Biochemist: The target is arginine--tRNA ligase from Bacteroidota: MAAKEKSLIKLLYDYPTTVELAAQNLSPAMIANYVYDLAKEFNQFYQEITILKEEDSGKRTFRLALSEFTGNTIKSAMALLGIEVPERM

The starting nanobody, numbered sequentially along its chain, is: QVQLQESGGGLVQAGGSLRLSCTVSGRTSDIIAMGWFRQAAGKGREFVAAMYWDGGSTYHTDSVKGRFTISKDSAKNTMYLQMNSLKPEDTAVYYCAHIFFLNLGTGELLVDNWGQGTQVTVSS

Co-folded model of the target and the binder:
């Protein structure tokens, strides 16, 4: 597993804990910071690991699923902030 | 945090060319991605093209691929859309956008700031 995949997965794993801490601290800023950190980590992952050029179908499928999970997590976090966002290109 | 200003729109005959500019100011050190969208009268805003600011990777919607090219000049903090072989169907208000999340695997993107738009009119 690539180092950027591991870093992205770790940040995604931390999402429920981040939400709990933000609620305990009454801090929407913690959610906002998490969103930008996750977006930044995803953009670095994408630029270093070219999903559409991966020849191993198992790795390509996993990386696309990881991309989808990241998008869903960001949308969930944005909803907690009360922000609705566009979903498509 | 960033401020976006489009220019370069206008009236052009079908088959002609225009180059749109988007000057980016304010807090520009954290730009992740930038893009162009357009909105024809009576329709929703649609994606045209995007690029990662740091890596230079670019992406275009199918209807403009081969005709439109997104690019940038980092020294000027300016993004461009070169539009060639223009068609009446390209008539729209064009918006530049700061994209803080760009996922080409799913087709999802998130915009946190828009320019005010520049009109492009292509006559037949």
């Amino acid at each position: 597993m690539a180092a950027k995949e591991k870093s992205l997965i770790k940040l995604l794993y931390d999402y429920p804990t981040t939400v709990e801490l933000a609620a305990q601290n009454l801090s929407p800023a913690m959610i906002a910071n998490y969103v930008y950190d996750l977006a930044k980590e995803f953009n670095q992952f994408y630029q270093e690991i070219t999903i559409l050029k991966e020849e191993d179908s198992g790795k390509r499928t996993f990386r696309l699923a990881l991309s989808e999970f990241t998008g869903n997590t960001i949308k969930s976090a944005m909803a907690l902030l009360g922000i609705e966002v566009p979903e498509r290109m | 945090q960033v401020q976006l200003q489009e220019s370069g729109g206008g009236l052009v005959q079908a088959g002609g060319s225009l180059r749109l500019s988007c000057t980016v100011s304010g807090r520009t050190s954290d730009i992740i991605a930038m893009g162009w969208f357009r909105q024809a009268a009576g329709k929703g805003r649609e994606f045209v093209a995007a690029m990662y600011w740091d890596g230079g990777s670019t992406y275009h919607t199918d209807s403009v691929k081969g005709r439109f090219t997104i690019s940038k000049d980092s020294a000027k903090n300016t993004m461009y859309l070169q539009m060639n072989s223009l068609k009446p169907e390209d008539t729209a208000v064009y918006y530049c956008a700061h994209i803080f999340f760009l996922n080409l695997g799913t087709g999802e993107l998130l915009v946190d700031n828009w320019g005010q738009g520049t009109q492009v009119t292509v006559s037949s």

Structural biologist: All the structures and binding outcomes here are computed predictions, with no measurements behind them.

Biochemist: Which way does Y52G+Y59H+G107K in the binder shift affinity?

Structural biologist: Neither way; predicted affinity is about unchanged. In CDR2, G52 gives up the tyrosine's packing on target Y46 and Q47, while H59 only grazes target M89. In CDR3, K107 keeps the backbone hydrogen bond to M89 and adds packing there. Losses and gains may offset each other.

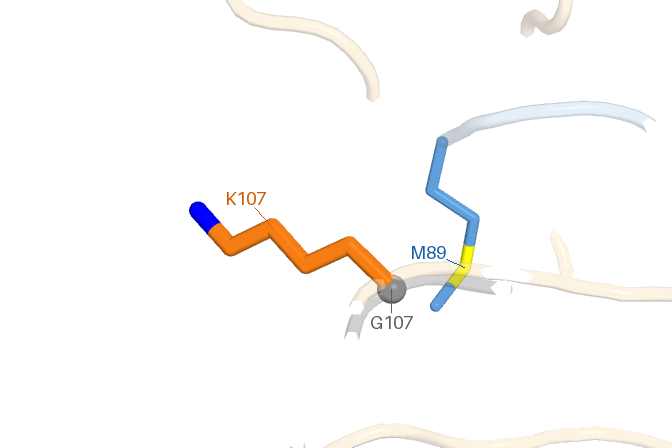
G107K beside target M89, with the old residue gray, the new one orange and the target blue. Dashes in these pictures mark polar contacts in a single prediction; only those that persist from model to model count as bonds in the text.

Biochemist: Which binds more tightly, F101V+L109F or the running best?

Structural biologist: The running best, still the starting design, is predicted to by far. In CDR3, F101 normally rests on target A39, F42, G71 and I74, and L109 on target M89. The mutant cannot be placed reliably. Valine may be too small for that hydrophobic helical surface, though either mutation could be responsible.

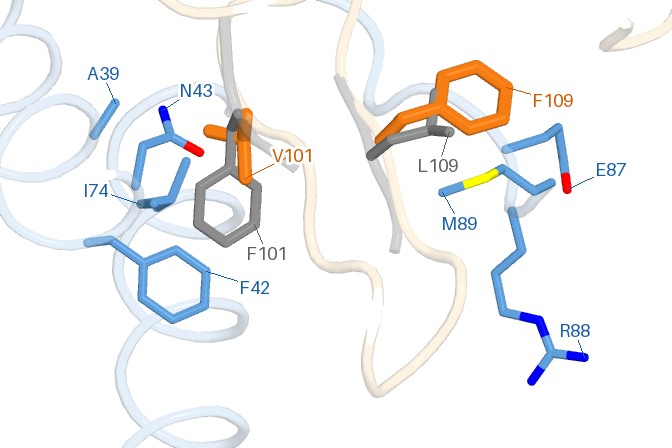
F101V+L109F with target A39, F42, I74 and M89.

Biochemist: What does L109Y do to the interaction?

Structural biologist: Nothing notable; the modelled interaction holds. Y109 extends its packing from target M89 to E87 and R88 and hydrogen-bonds to E87, while binder F101 loses contact with target G71. A larger residue seems to fit here without helping.

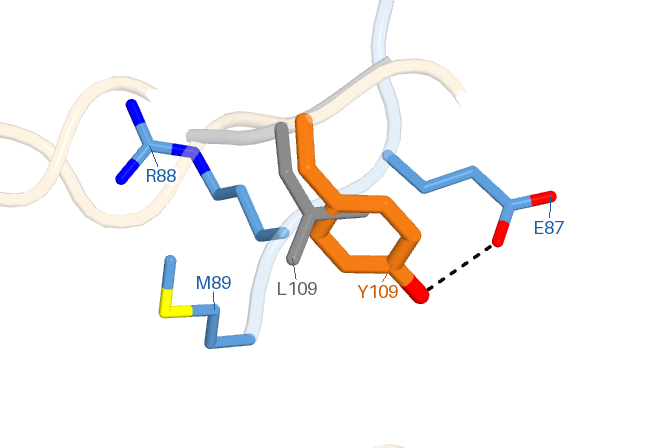
L109Y alongside target E87, R88 and M89.

Biochemist: If we introduce Y59T, should the binder improve?

Structural biologist: No, expect no meaningful change. Y59 has no stable target contact, and threonine merely brushes target M89. Binder D54 gains a backbone hydrogen bond to target Q47, with no evident benefit.

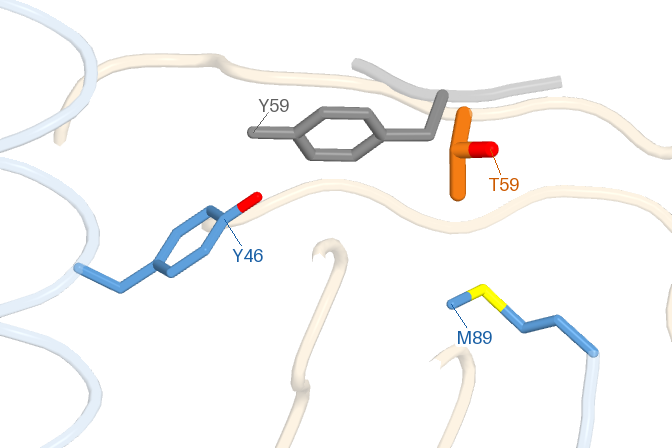
Y59T with target Y46 and M89.

Biochemist: Should I worry that F101W+N103I might wreck binding?

Structural biologist: Yes, binding is predicted to worsen sharply, with no dependable pose. Tryptophan may crowd the site F101 occupies. Binder N103 lies against target F42 and hydrogen-bonds to the backbone of target S67, a bond isoleucine's side chain cannot make. The two effects can't be separated.

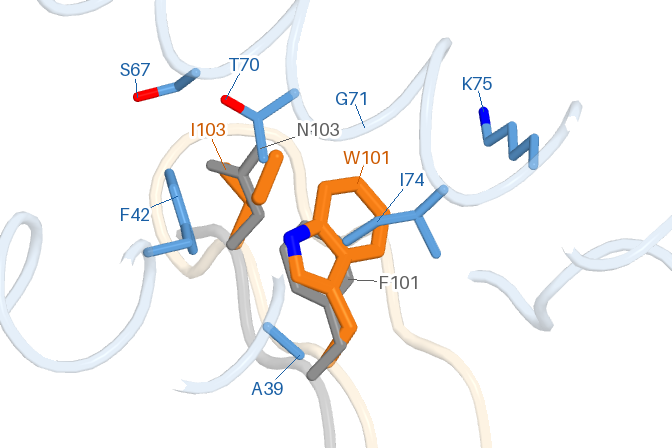
F101W+N103I among target F42, S67, G71 and I74.

Biochemist: In which direction does E108H move affinity?

Structural biologist: Downward; predicted affinity drops steeply. E108, in CDR3, packs against target K75 and forms a salt bridge with it. Histidine is mostly uncharged, so losing that pairing may be why the mutant finds no convincing placement.

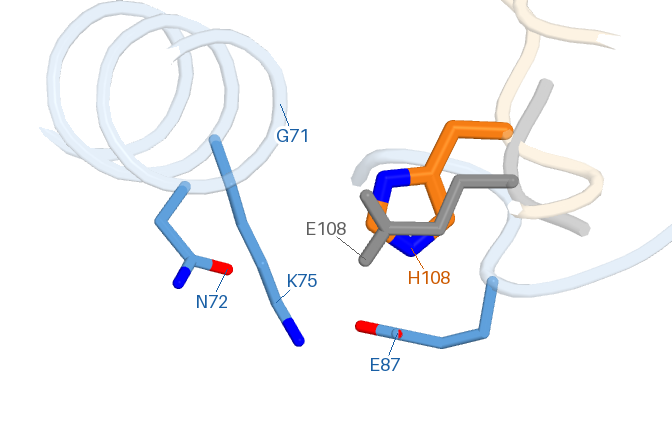
E108H near target G71, N72, K75 and E87.

Biochemist: Compare E108L with the running best: which binds more tightly?

Structural biologist: The running best, in the prediction, though the gap is smaller than with histidine. The pose is again uncertain. Leucine could pack along target K75 but cannot complement its charge, so both mutants suggest the carboxylate matters.

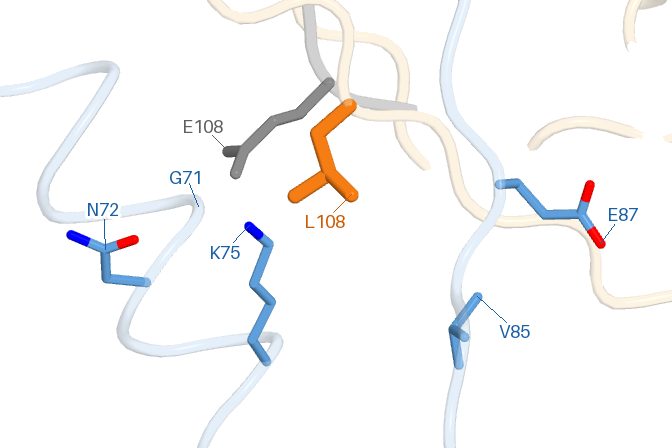
E108L near target G71, K75 and V85.

Biochemist: Say what Y52N+L102D+D112L does to the interaction.

Structural biologist: It greatly loosens the predicted interaction, leaving no trustworthy pose. Beforehand, Y52 leans on target Y46 and Q47; in CDR3, L102 meets target M89 and D112 hydrogen-bonds to target Y36. Putting charge at a hydrophobic contact or removing that bond could hurt, but no single mutation can be blamed.

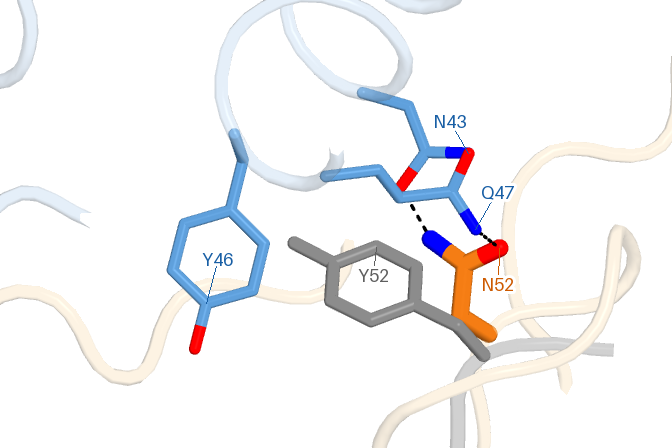
Y52N with target N43, Y46 and Q47.

Biochemist: Should we expect F100N to improve the binder?

Structural biologist: No, expect a large decline. The ring of F100, in CDR3, sits against Y36 and A39 on a target helix. Small, polar asparagine probably covers that surface poorly, and no clear binding mode emerges.

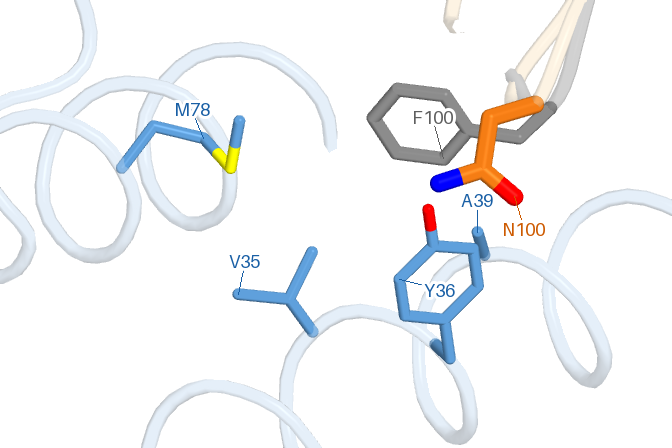
F100N laid onto the earlier design's pose, with target V35, Y36, A39 and M78.

Biochemist: I'm worried L104A+G105S might wreck binding. Should I be?

Structural biologist: No, it is predicted to enhance binding, and it becomes the running best. In CDR3, A104 keeps contact with target Y46 but lets go of target M89. Where G105 only skims target L64, serine hydrogen-bonds to Y46. That bond may help, although neither mutation appears alone.

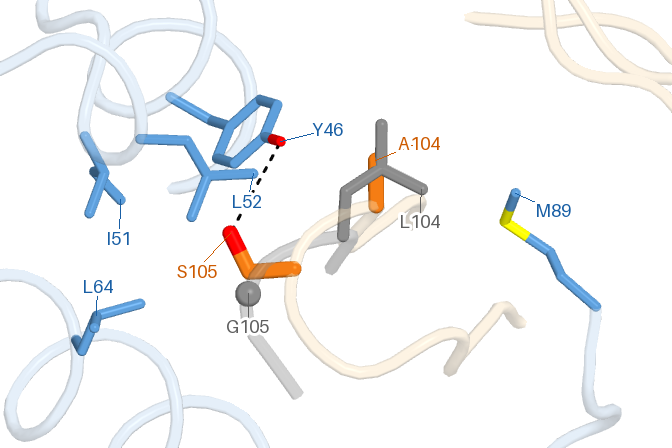
L104A+G105S with target Y46, L64 and M89.

Biochemist: On that background, which way does F100L shift affinity?

Structural biologist: Upward; predicted affinity rises greatly, and we carry it forward. Here F100 contacts target V35, Y36 and A39. Leucine keeps those and reaches target M78, though the backbone bond to target N43 goes. Its branched, nonpolar shape may fit this patch better.

Other contacts shift too. Binder D30, I32 and F101 gain packing on target Y36, A39 and T70, respectively, while binder F101, L102 and N103 lose contacts with target A39, N43 and F42.

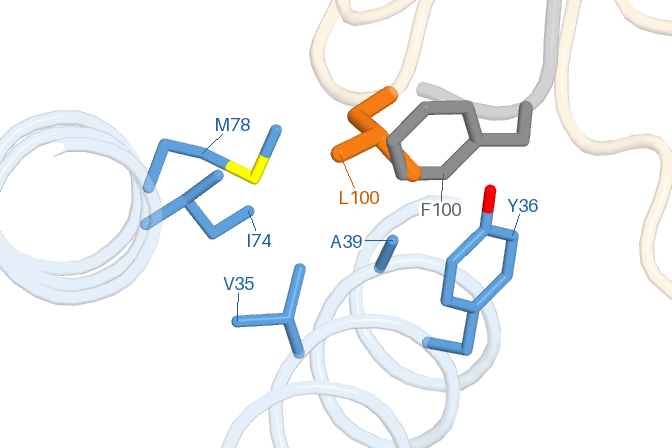
F100L among target V35, Y36, A39 and M78.

Biochemist: Which holds the target more tightly, S29Y+Y52E+T106W or the running best?

Structural biologist: The running best, by a wide predicted margin. In CDR1, Y29 trades a glancing touch on target K40 for a hydrogen bond to target N33 and packing on target Y36, which binder D30 loses. In CDR3, W106 swaps a backbone bond to target R88 for packing on target S67 and E68. E52 hardly reaches target Y46 and Q47. Since a mutant with G52 is tolerated, added charge is a likelier problem than the missing ring, but the other mutations may contribute.

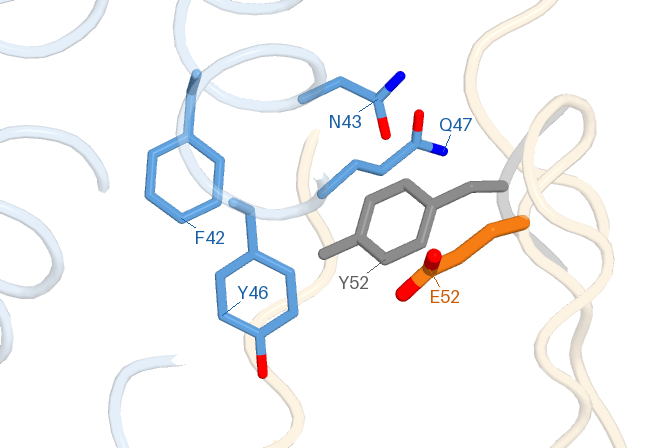
Y52E with target N43, Y46 and Q47.

Biochemist: What does F101Q do to the interaction?

Structural biologist: It severely loosens the modelled interaction, and the pose becomes unreliable. F101 now nestles among target F42, T70, G71 and I74. Polar glutamine presumably cannot replace that ring. Alongside the valine and tryptophan mutants, this suggests both size and hydrophobicity matter.

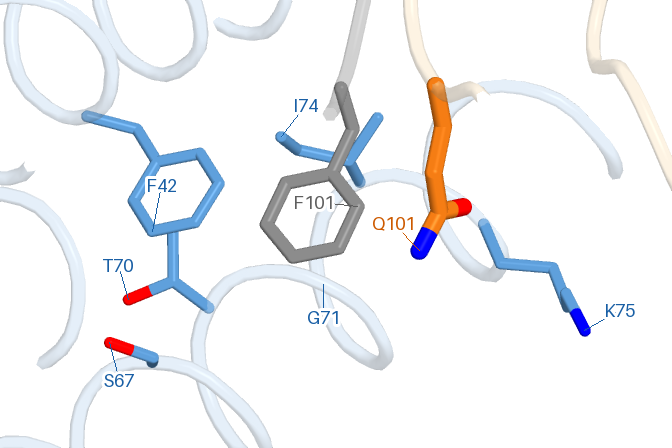
F101Q among target F42, T70, G71 and I74.

Biochemist: If we introduce Y52F, should the binder improve?

Structural biologist: Yes, improvement is expected, and this becomes the running best. Both rings pack against target N43, Y46 and Q47, while binder L102 loses its packing on target M89. The hydroxyl seems dispensable, but the contacts don't explain the gain.

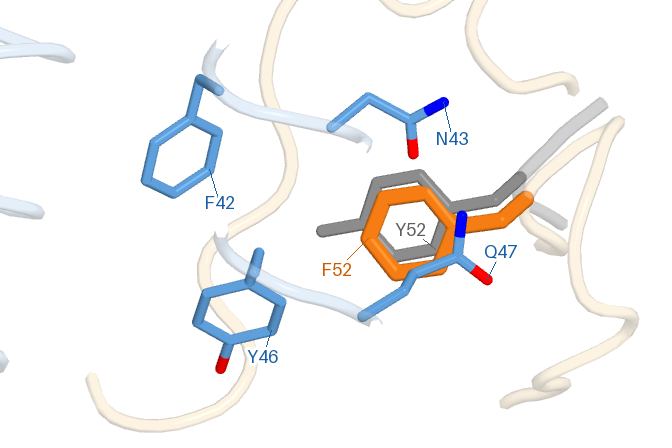
Y52F beside target N43, Y46 and Q47.

Biochemist: Should I be concerned about L100G?

Structural biologist: Yes, binding is predicted to become far weaker, with no settled pose. In the running best, L100 contacts target V35, I74 and M78. Glycine has no side chain and probably leaves that hydrophobic patch unfilled.

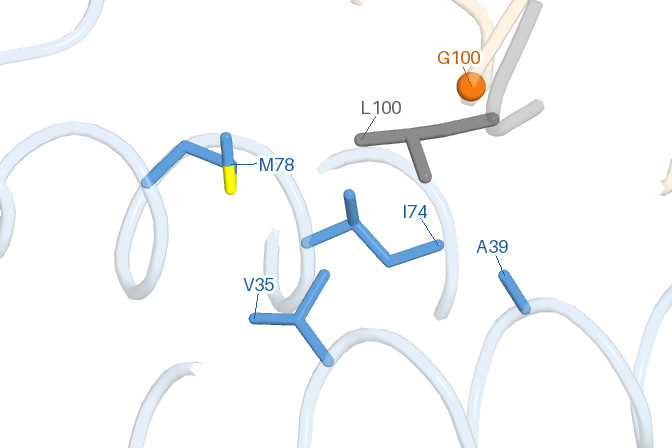
L100G laid onto the earlier design's pose, with target V35, A39, I74 and M78.

Biochemist: Predict which way D54I shifts affinity.

Structural biologist: Neither way; computed affinity stays about level, so we keep D54. Isoleucine at this CDR2 position only brushes target N43 and Q47. The backbone bond to Q47 disappears, as does a hydrogen bond from binder S105 to target Y46, so neither looks essential.

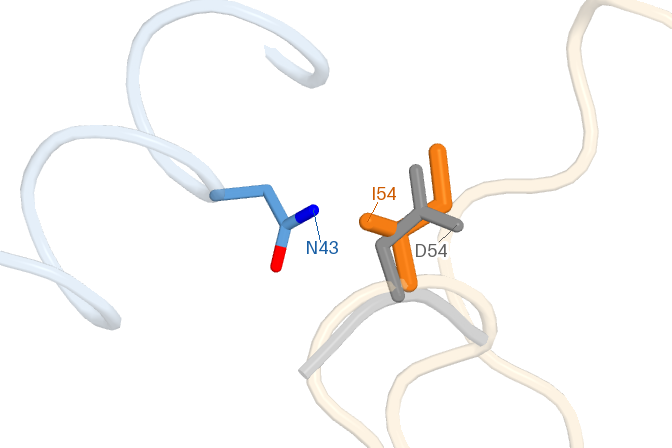
D54I near target N43.

Biochemist: Compare L102M+A104L+S105N with the running best: which binds more tightly?

Structural biologist: The mutant is predicted to, and it takes over as the running best. M102, like the leucine, only grazes target F42 and Y46, and it loses a faint touch on target M89. Restored L104 keeps the packing and backbone bond with Y46 and regains M89. N105 exchanges hydrogen bonds to Y46 for packing on target L64. Added packing may outweigh the lost bonds, but the credit belongs to the set.

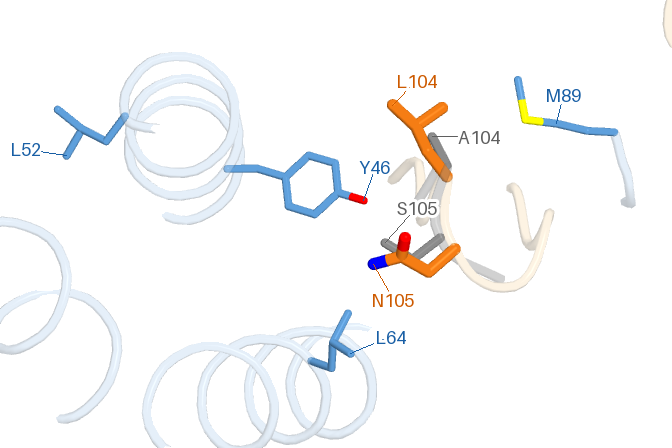
A104L+S105N with target Y46, L52, L64 and M89.

Biochemist: What does D112E do to the interaction?

Structural biologist: Nothing notable in the prediction, so D112 stays. The longer glutamate retains the hydrogen bond to target Y36 and adds packing there. Binder Q1 gains a backbone bond to Y36, while binder D30 loses packing on target K40. Either acid seems to serve.

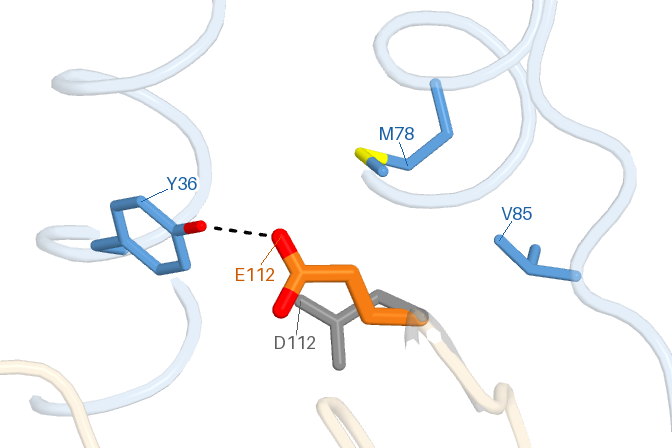
D112E with target Y36, M78 and V85.

Biochemist: Which design is best overall?

Structural biologist: The one carrying Y52F+F100L+L102M+G105N, which has a confidently modelled interface and is predicted to bind far better than the start: QVQLQESGGGLVQAGGSLRLSCTVSGRTSDIIAMGWFRQAAGKGREFVAAMFWDGGSTYHTDSVKGRFTISKDSAKNTMYLQMNSLKPEDTAVYYCAHILFMNLNTGELLVDNWGQGTQVTVSS

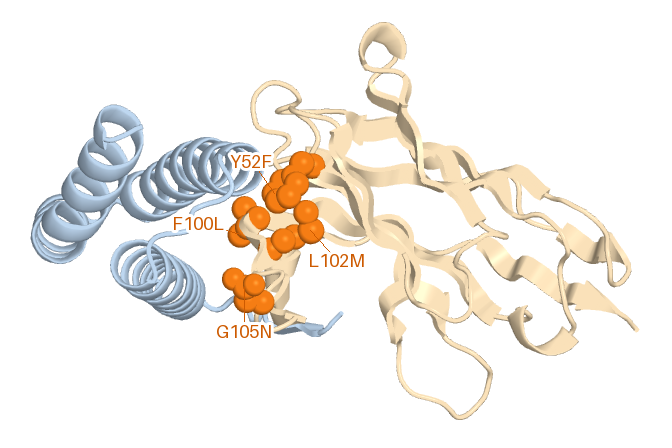
The final complex, with the target pale blue, the binder pale orange and side chains differing from the start as orange spheres.

Biochemist: What does this target want from a binder?

Structural biologist: The predictions favor a CDR3 that fits hydrophobic side chains against the target's helices: leucine at 100 for target V35, Y36 and M78, and phenylalanine at 101 for target F42, T70, G71 and I74. They also favor glutamate at 108 to pair with target K75, phenylalanine at 52 against target N43, Y46 and Q47, and binder M102, L104 and N105 as a group.

In the final model, binder G107, L109 and V111 make backbone hydrogen bonds along the target's tail, from V85 to M89, and binder L110 packs between tail and helix. Binder D30 and R45 form salt bridges with target K40 and E87, though no mutant probes those.

Avoid glycine or asparagine at 100, replacing F101, or removing the charge at 108. Polar replacements at 52 and 102 are suspect, but only from combined mutations. Extra contacts alone, as with L109Y or D112E, need not improve predicted binding.